Interviewer: The target is a STAS domain-containing protein from unclassified Bacteroidota.

Target sequence: MRDLKFKIQPPKKGDKIARLYLAGDLSVNNLADMVIKFREAEKDYDNIEINLGEVAAFDLATIQLLISMKKTCLRHKKKVNFNIDISKDLTKLMNITGFSNIIKSL

Starting minibinder sequence: MIDIEEFYEKNKEKYKKLDIKKFRSIVQKYILSGGGIDDLEIRLSDLRKALKESGIKIPKSFTYKQVTKLIEKILKNN

Predicted structure:
Amino acid sequence: MRDLKFKIQPPKKGDKIARLYLAGDLSVNNLADMVIKFREAEKDYDNIEINLGEVAAFDLATIQLLISMKKTCLRHKKKVNFNIDISKDLTKLMNITGFSNIIKSL
Amino acid sequence: MIDIEEFYEKNKEKYKKLDIKKFRSIVQKYILSGGGIDDLEIRLSDLRKALKESGIKIPKSFTYKQVTKLIEKILKNN
Repeated sequence: MRDLKFKIQPPKKGDKIARLYLAGDLSVNNLADMVIKFREAEKDYDNIEINLGEVAAFDLATIQLLISMKKTCLRHKKKVNFNIDISKDLTKLMNITGFSNIIKSL
Repeated sequence: MIDIEEFYEKNKEKYKKLDIKKFRSIVQKYILSGGGIDDLEIRLSDLRKALKESGIKIPKSFTYKQVTKLIEKILKNN
């Protein structure tokens, strides 16, 4: 549950999208590590897809990080896109706390 | 160091008195107003502003983790 699993697929020939895959504990517990990975990707690539899957934890800190990544990419004239696959239980929590609309706006 | 569950319990009567819809809106405002990924201190400051604007006092020593867990616990339970 404490583990962050991270993969990066660099852009392929004919496909210019760098794809990040994050799984596991995507919460404030791993915020510093996720910031490092996001910063490295933003530095290296102009078109980035961030995929969250097999998510064991997801919280307000990670939502702030996703918004902050979008702002950094926009400021640097880079593209970022998010695919967020979270469990039914996590979806309910996001609805209860009122964060669902923020997540949809990414 | 500080147990967020114990801190919440100690203050829960205050949280019951919150206008929870207004608190949620304030929190959303400050989440969206944060800076880029290089502005970690500003993002914590934004969450502290949400608490302060809602009349919630917390120790200056609270970390990002403690602040986020407190906000989520308030929103979940009220």

Designer: All structures and binding effects here, however plausible, are computed predictions and not measurements.

Interviewer: What does the binder candidate p.Ile31Lys/p.Glu72Lys do?

Designer: The modelled interaction gets much weaker. Ile31, in the binder's second helix, nestles among target Leu60, Ile63, Gln64, Phe99 and Ile102, while Glu72 only grazes the target. The mutant has no reliable pose. Burying a charge in that greasy patch is the likely cost, though both mutations could contribute.

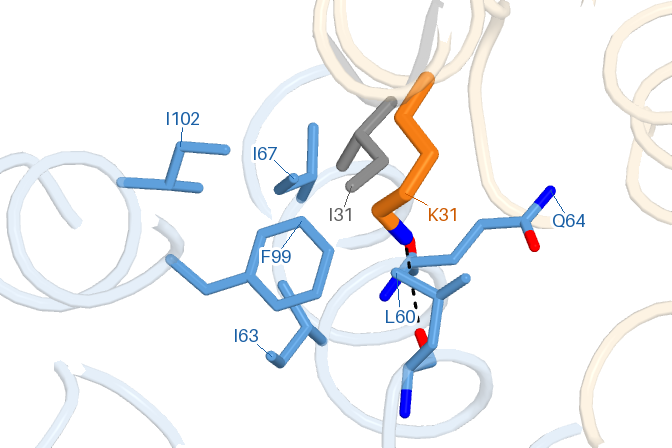
Binder p.Ile31Lys beside target Leu60, Phe99 and Ile102, with the old side chain gray, the new orange and target residues blue. Each close-up shows one of several predicted models, with close polar atoms joined by dashes; the discussion ignores those that don't recur across predictions.

Interviewer: And p.Asp3Asn/p.Glu9Gln?

Designer: This pair is predicted to be beneficial and becomes the incumbent. Both mutations remove a negative charge, but neither position holds a lasting target contact. Binder Tyr64 gains packing against target Gln64; otherwise the contacts offer no explanation.

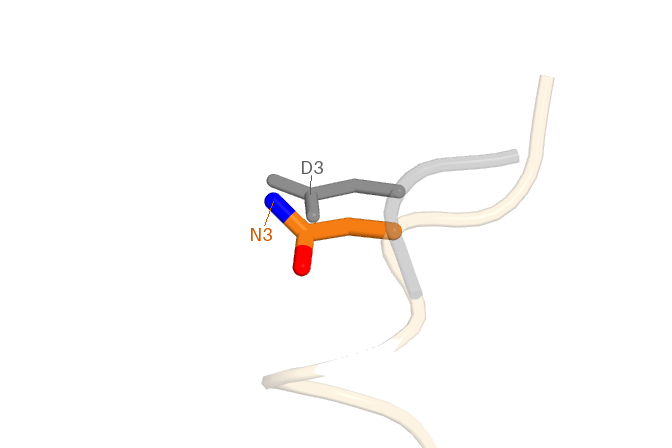
Binder p.Asp3Asn, with no target residue near enough to show.

Interviewer: What about p.Gly34Ala/p.Leu75Ile?

Designer: The modelled interaction weakens. Binder loop position 34 keeps its backbone hydrogen bond to target Lys71, and Ile75 still meets target Thr97 and Phe99. Binder Arg24 and Leu47 lose packing, however, so a stiffer loop or different branching may shift the fit.

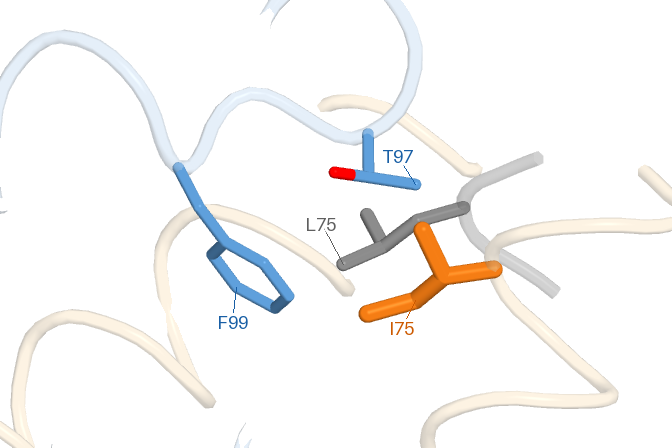
Binder p.Leu75Ile with target Thr97 and Phe99.

Interviewer: How does p.Leu32Phe/p.Lys65Ile fare?

Designer: It is predicted to be deleterious. The binder's new ring adds target Ile67 to its contact with Ile102, but Ile65 cannot make the lysine's hydrogen bond to target Asn29. Which mutation is responsible is unclear.

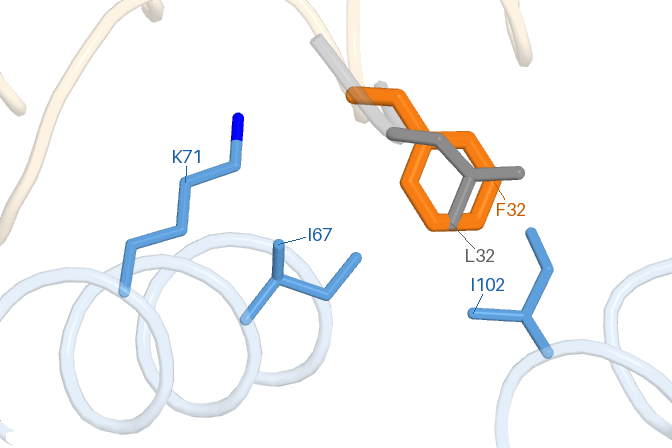
Binder p.Leu32Phe with target Ile67, Lys71 and Ile102.

Interviewer: And p.Lys65Leu/p.Lys76Met?

Designer: The prediction is neutral, so the incumbent stays. In the binder's fourth helix, Leu65 still touches target Val28, and position 76 trades target Leu93 for Ile96. The bond to target Asn29 disappears here too, suggesting it is dispensable.

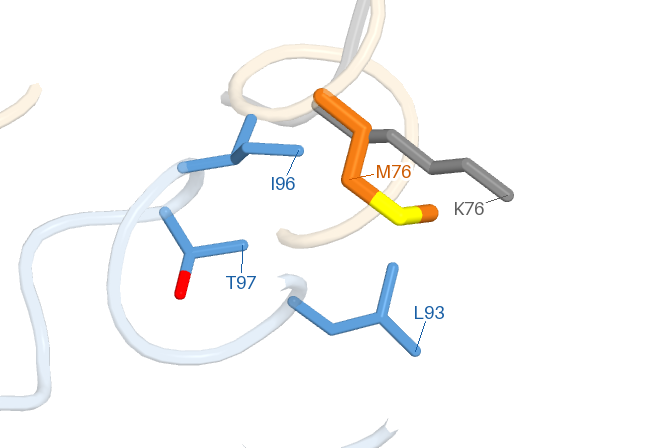
Binder p.Lys76Met near target Leu93 and Ile96.

Interviewer: What happens with p.Ile31His/p.Ile37Asp?

Designer: The modelled interaction becomes far weaker. Binder His31 hydrogen-bonds to the backbone of target Leu60 but loses Ile102. Binder Ile37 lies against target Arg39, Ser68, Met69 and Thr72, with a backbone bond to Thr72; aspartate gives all that up. Both sites probably prefer nonpolar side chains.

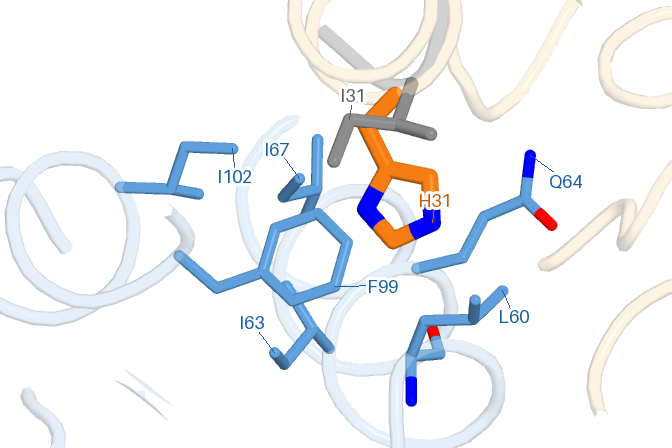
Binder p.Ile31His among target Leu60, Gln64, Phe99 and Ile102.

Interviewer: And p.Ile37Glu/p.Ile71Leu?

Designer: That is predicted to be deleterious. Binder Leu71 preserves the contact with target Leu60, but Glu37 merely brushes target Arg75, and binder Asp38 loses its salt bridge to target Arg39. An acid at 37 again seems to unseat the loop.

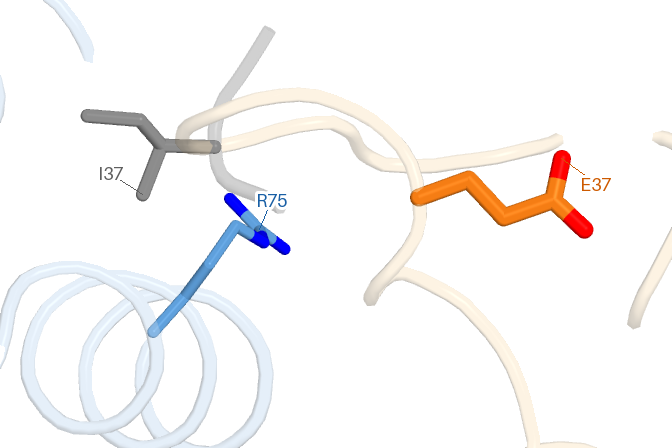
Binder p.Ile37Glu near target Arg75, with the old binder overlaid on the new pose.

Interviewer: What of p.Asp38Leu/p.Leu75Met?

Designer: The modelled interaction gets weaker. Binder Leu38 replaces the salt bridge to target Arg39 with packing and a backbone bond, while Met75 retains target Thr97 and Phe99. Losing the charge pair may matter, as may binder Tyr64's lost hydrogen bond to target Gln64.

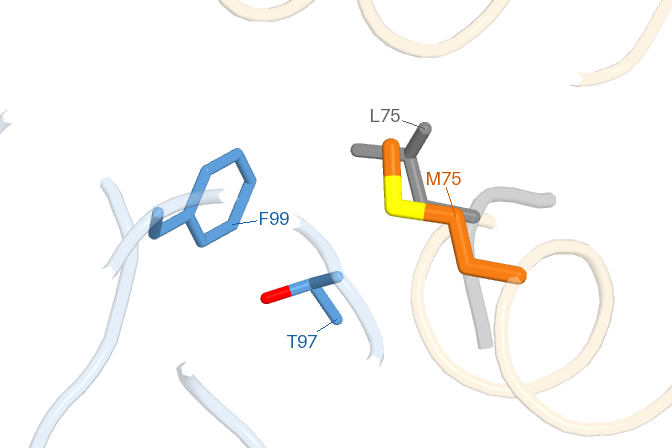
Binder p.Leu75Met against target Thr97 and Phe99.

Interviewer: How about p.Ile31Val/p.Tyr64Glu?

Designer: The predicted effect is deleterious. The shorter binder Val31 no longer reaches target Leu60 or Ile102. Binder Tyr64 spans target Val28, Leu31, Ala61 and Gln64, whereas glutamate keeps only Val28. Either loss of packing could account for it.

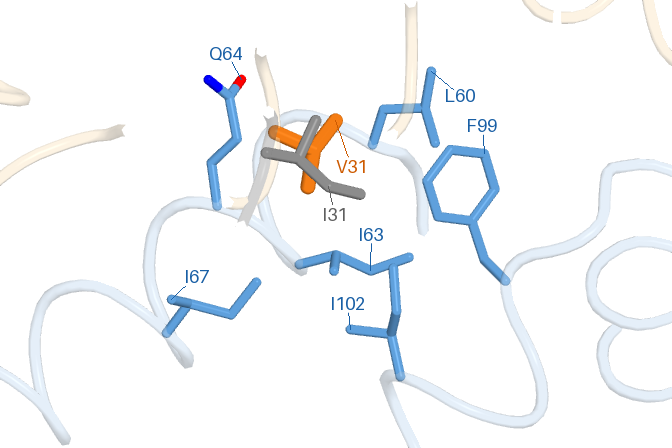
Binder p.Ile31Val near target Leu60, Gln64, Phe99 and Ile102.

Interviewer: And p.Ile31Leu/p.Leu75Ser?

Designer: A weaker modelled interaction results. Binder Leu31 keeps isoleucine's partners, but the small, polar Ser75 lets go of target Phe99. That suggests lost hydrophobic cover, although leucine's different shape at 31 could also count.

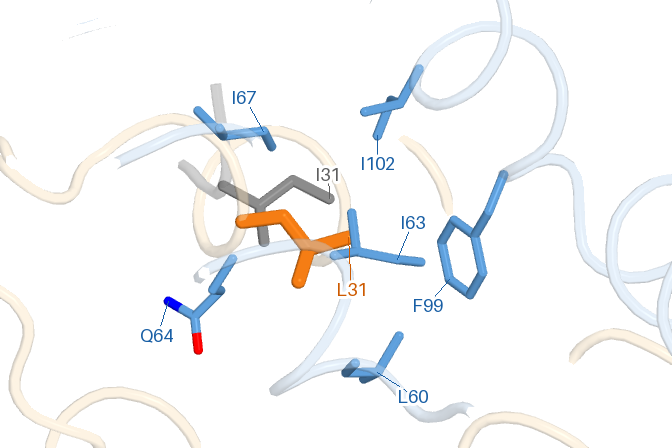
Binder p.Ile31Leu among target Leu60, Gln64, Phe99 and Ile102.

Interviewer: What does p.Leu47Ala/p.Lys76Asp do?

Designer: It is predicted to be neutral and is not kept. Shrinking Leu47 in the binder's third helix removes packing on target Leu60 and Gln64, but binder Tyr30 picks up Gln64, perhaps compensating. Binder Asp76 still touches target Leu93 despite the reversed charge.

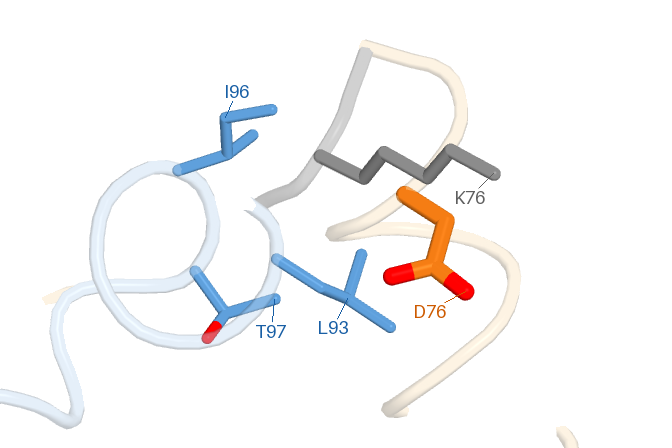
Binder p.Lys76Asp near target Leu93, Ile96 and Thr97.

Interviewer: And p.Gly34Asp/p.Lys65Ser?

Designer: The modelled interaction loses strength. Binder Asp34 drops the backbone bond to target Lys71, and neighbouring Gly35 drops its own to target Ser68. Binder Ser65 loses target Asn29 and hardly reaches Val28. The loop may need glycine's flexibility, but the mutations cannot be separated.

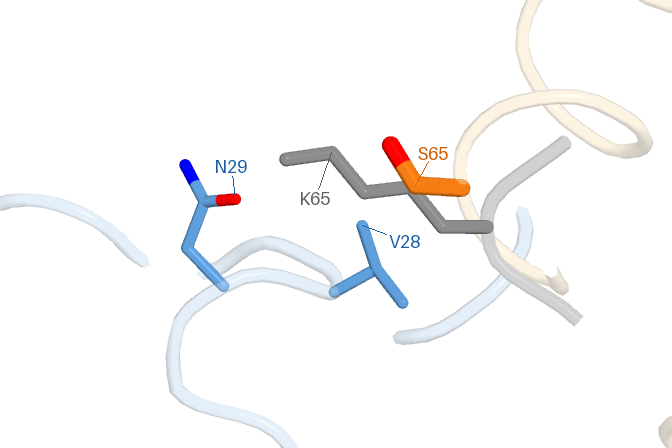
Binder p.Lys65Ser near target Val28 and Asn29.

Interviewer: What about p.Gly35Arg/p.Ile71Met?

Designer: This candidate is predicted to be deleterious. Binder Arg35 forfeits glycine's backbone bond to target Ser68, plausibly because a bulky residue cannot sit as close. Binder Met71 still meets target Leu60, but adjacent Glu72 loses its hold on target Asp59 and Leu60.

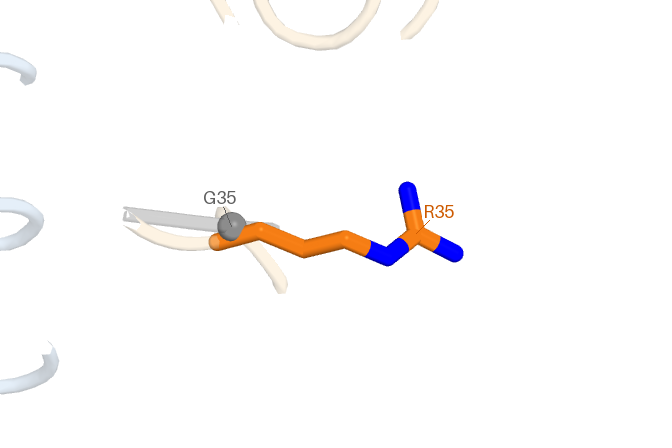
Binder p.Gly35Arg, with no target residue within drawing range.

Interviewer: How does p.Leu32Tyr/p.Asp46Asn fare?

Designer: The modelled interaction gets stronger, making this the incumbent. Binder Tyr32 keeps target Lys71 and Ile102, adds packing on Ile67, and hydrogen-bonds to Ser105, which phenylalanine did not. A ring with a polar tip appears to suit this spot. Binder Asn46 makes no stable contact, though removing a charge might help.

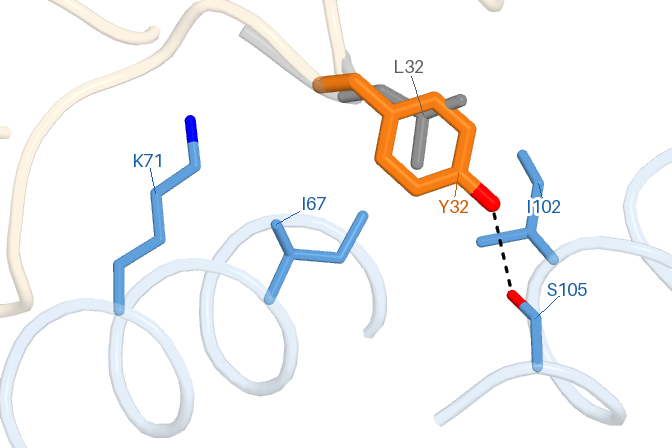
Binder p.Leu32Tyr with target Ile67, Lys71, Ile102 and Ser105.

Interviewer: And p.Tyr30Arg/p.Leu40Glu?

Designer: These mutations are predicted to be beneficial and are carried forward. Binder position 30 has no persistent contact before or after, and position 40 just skims target Leu31. Binder Val27 gains target Phe99 and Thr68 gains target Asp59, but other contacts vanish, so the cause remains uncertain.

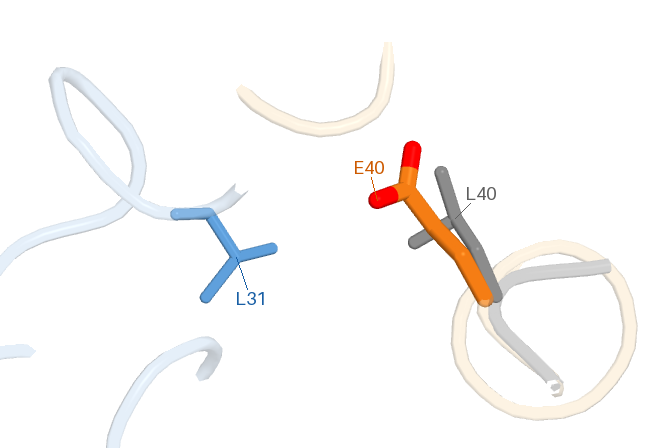
Binder p.Leu40Glu near target Leu31.

Interviewer: What happens with p.Glu40Asp/p.Thr68Glu?

Designer: They weaken the modelled interaction. Binder Asp40 remains peripheral. Binder Glu68 gains a hydrogen bond to the backbone of target Leu60, but brings its negative charge close to target Asp59, and repulsion may outweigh the gain.

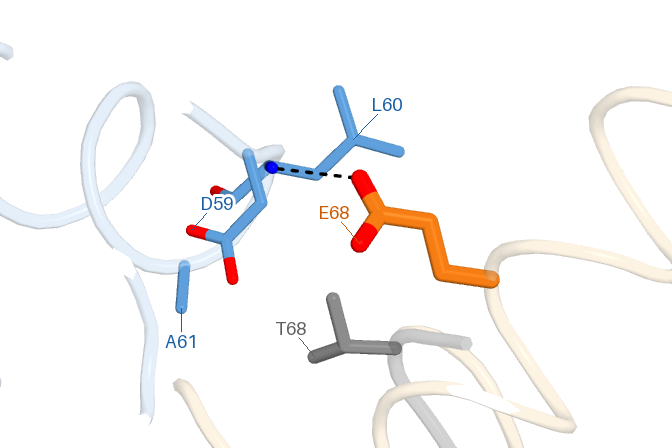
Binder p.Thr68Glu beside target Asp59, Leu60 and Ala61.

Interviewer: And p.Tyr32Arg/p.Leu47His?

Designer: The pair is predicted to be strongly deleterious. Binder Arg32 keeps the bond to target Ser105 but loses Ile67, and puts a positive charge near target Lys71. Binder His47 retains its packing and adds a bond to target Gln64. Polar groups may fit poorly against these hydrophobic surfaces, though neither mutation is isolated.

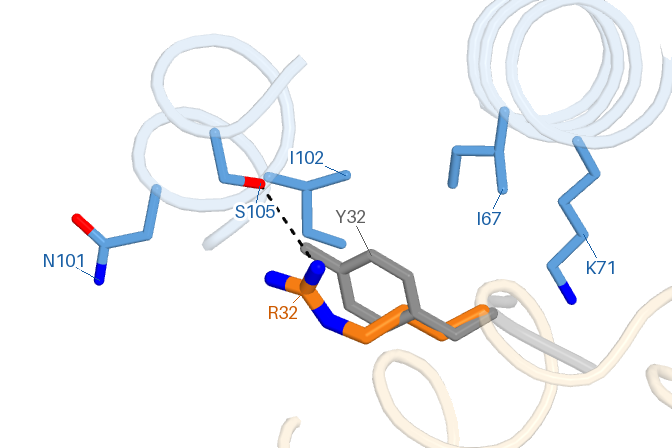
Binder p.Tyr32Arg with target Ile67, Lys71, Ile102 and Ser105.

Interviewer: What of p.Ile37Val/p.Leu47Tyr?

Designer: The modelled interaction is essentially unchanged, and the incumbent stands. Binder Val37 covers less surface but, unlike the acids, holds target Leu65, Met69 and the backbone bond to Thr72. Binder Tyr47 stays on target Leu60 and hydrogen-bonds to Gln64, possibly offsetting the loss.

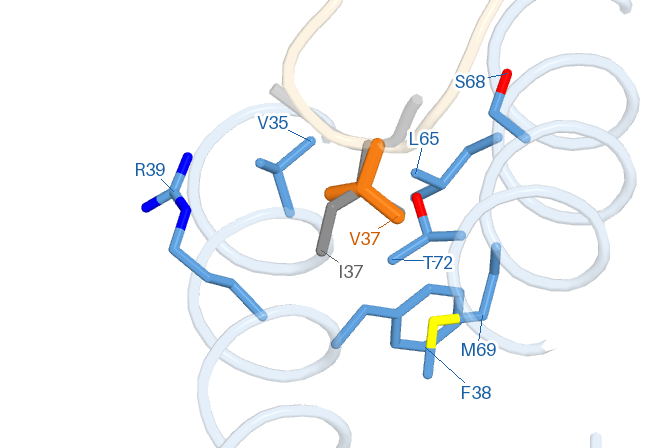
Binder p.Ile37Val near target Leu65, Met69 and Thr72.

Interviewer: And p.Arg24Gln/p.Arg43Leu?

Designer: The modelled interaction weakens sharply. Binder Gln24 stays against target Gly98 and adds a bond to the Thr97 backbone. Binder Leu43 keeps target Gln64 but loses arginine's packing and hydrogen bond with Ser68. Binder Gln28 and Gly35 also lose their bonds to target Gly98 and Ser68, so either arginine may support a wider network.

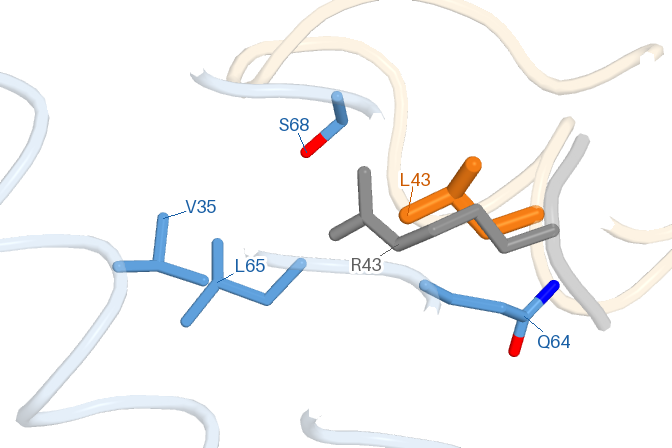
Binder p.Arg43Leu near target Gln64 and Ser68.

Interviewer: Which design comes out best?

Designer: The incumbent, carrying p.Asp3Asn/p.Glu9Gln/p.Tyr30Arg/p.Leu32Tyr/p.Leu40Glu/p.Asp46Asn. Its modelled interaction is far stronger than the starting design's, and its interface is confidently predicted.

Final sequence: MINIEEFYQKNKEKYKKLDIKKFRSIVQKRIYSGGGIDDEEIRLSNLRKALKESGIKIPKSFTYKQVTKLIEKILKNN

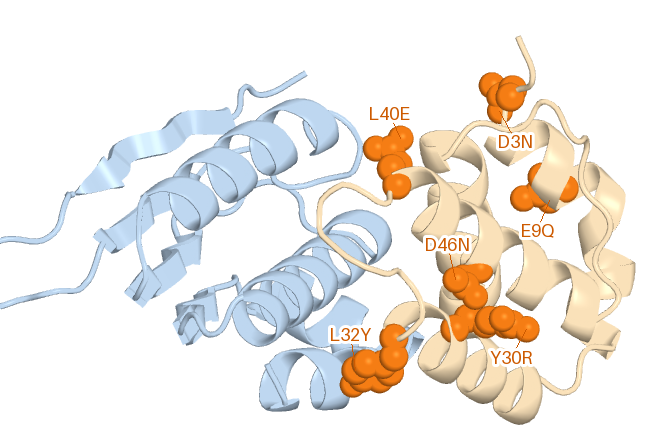
The final complex, with the target pale blue, the binder pale orange and side chains differing from the start as orange spheres.

Interviewer: What does this target want from a binder?

Designer: The predictions favor hydrophobic cover for target Leu60, Ile67, Phe99 and Ile102, supplied by binder Ile31, Leu75 and Tyr32, whose hydroxyl can also reach target Ser105. They favor binder glycines at 34 and 35, a branched nonpolar residue at 37 against target Met69, and Asp38 opposite target Arg39. Binder Tyr64 and Arg43, both engaging target Gln64, look worth keeping, as does Arg24. Binder position 76 seems tolerant, and 47 and 65 partly so.

The predictions disfavor polar or charged binder residues at 31, acids at 37, arginine at 32, and an acid at 68 facing target Asp59. Because the mutations come in pairs, each preference is an inference.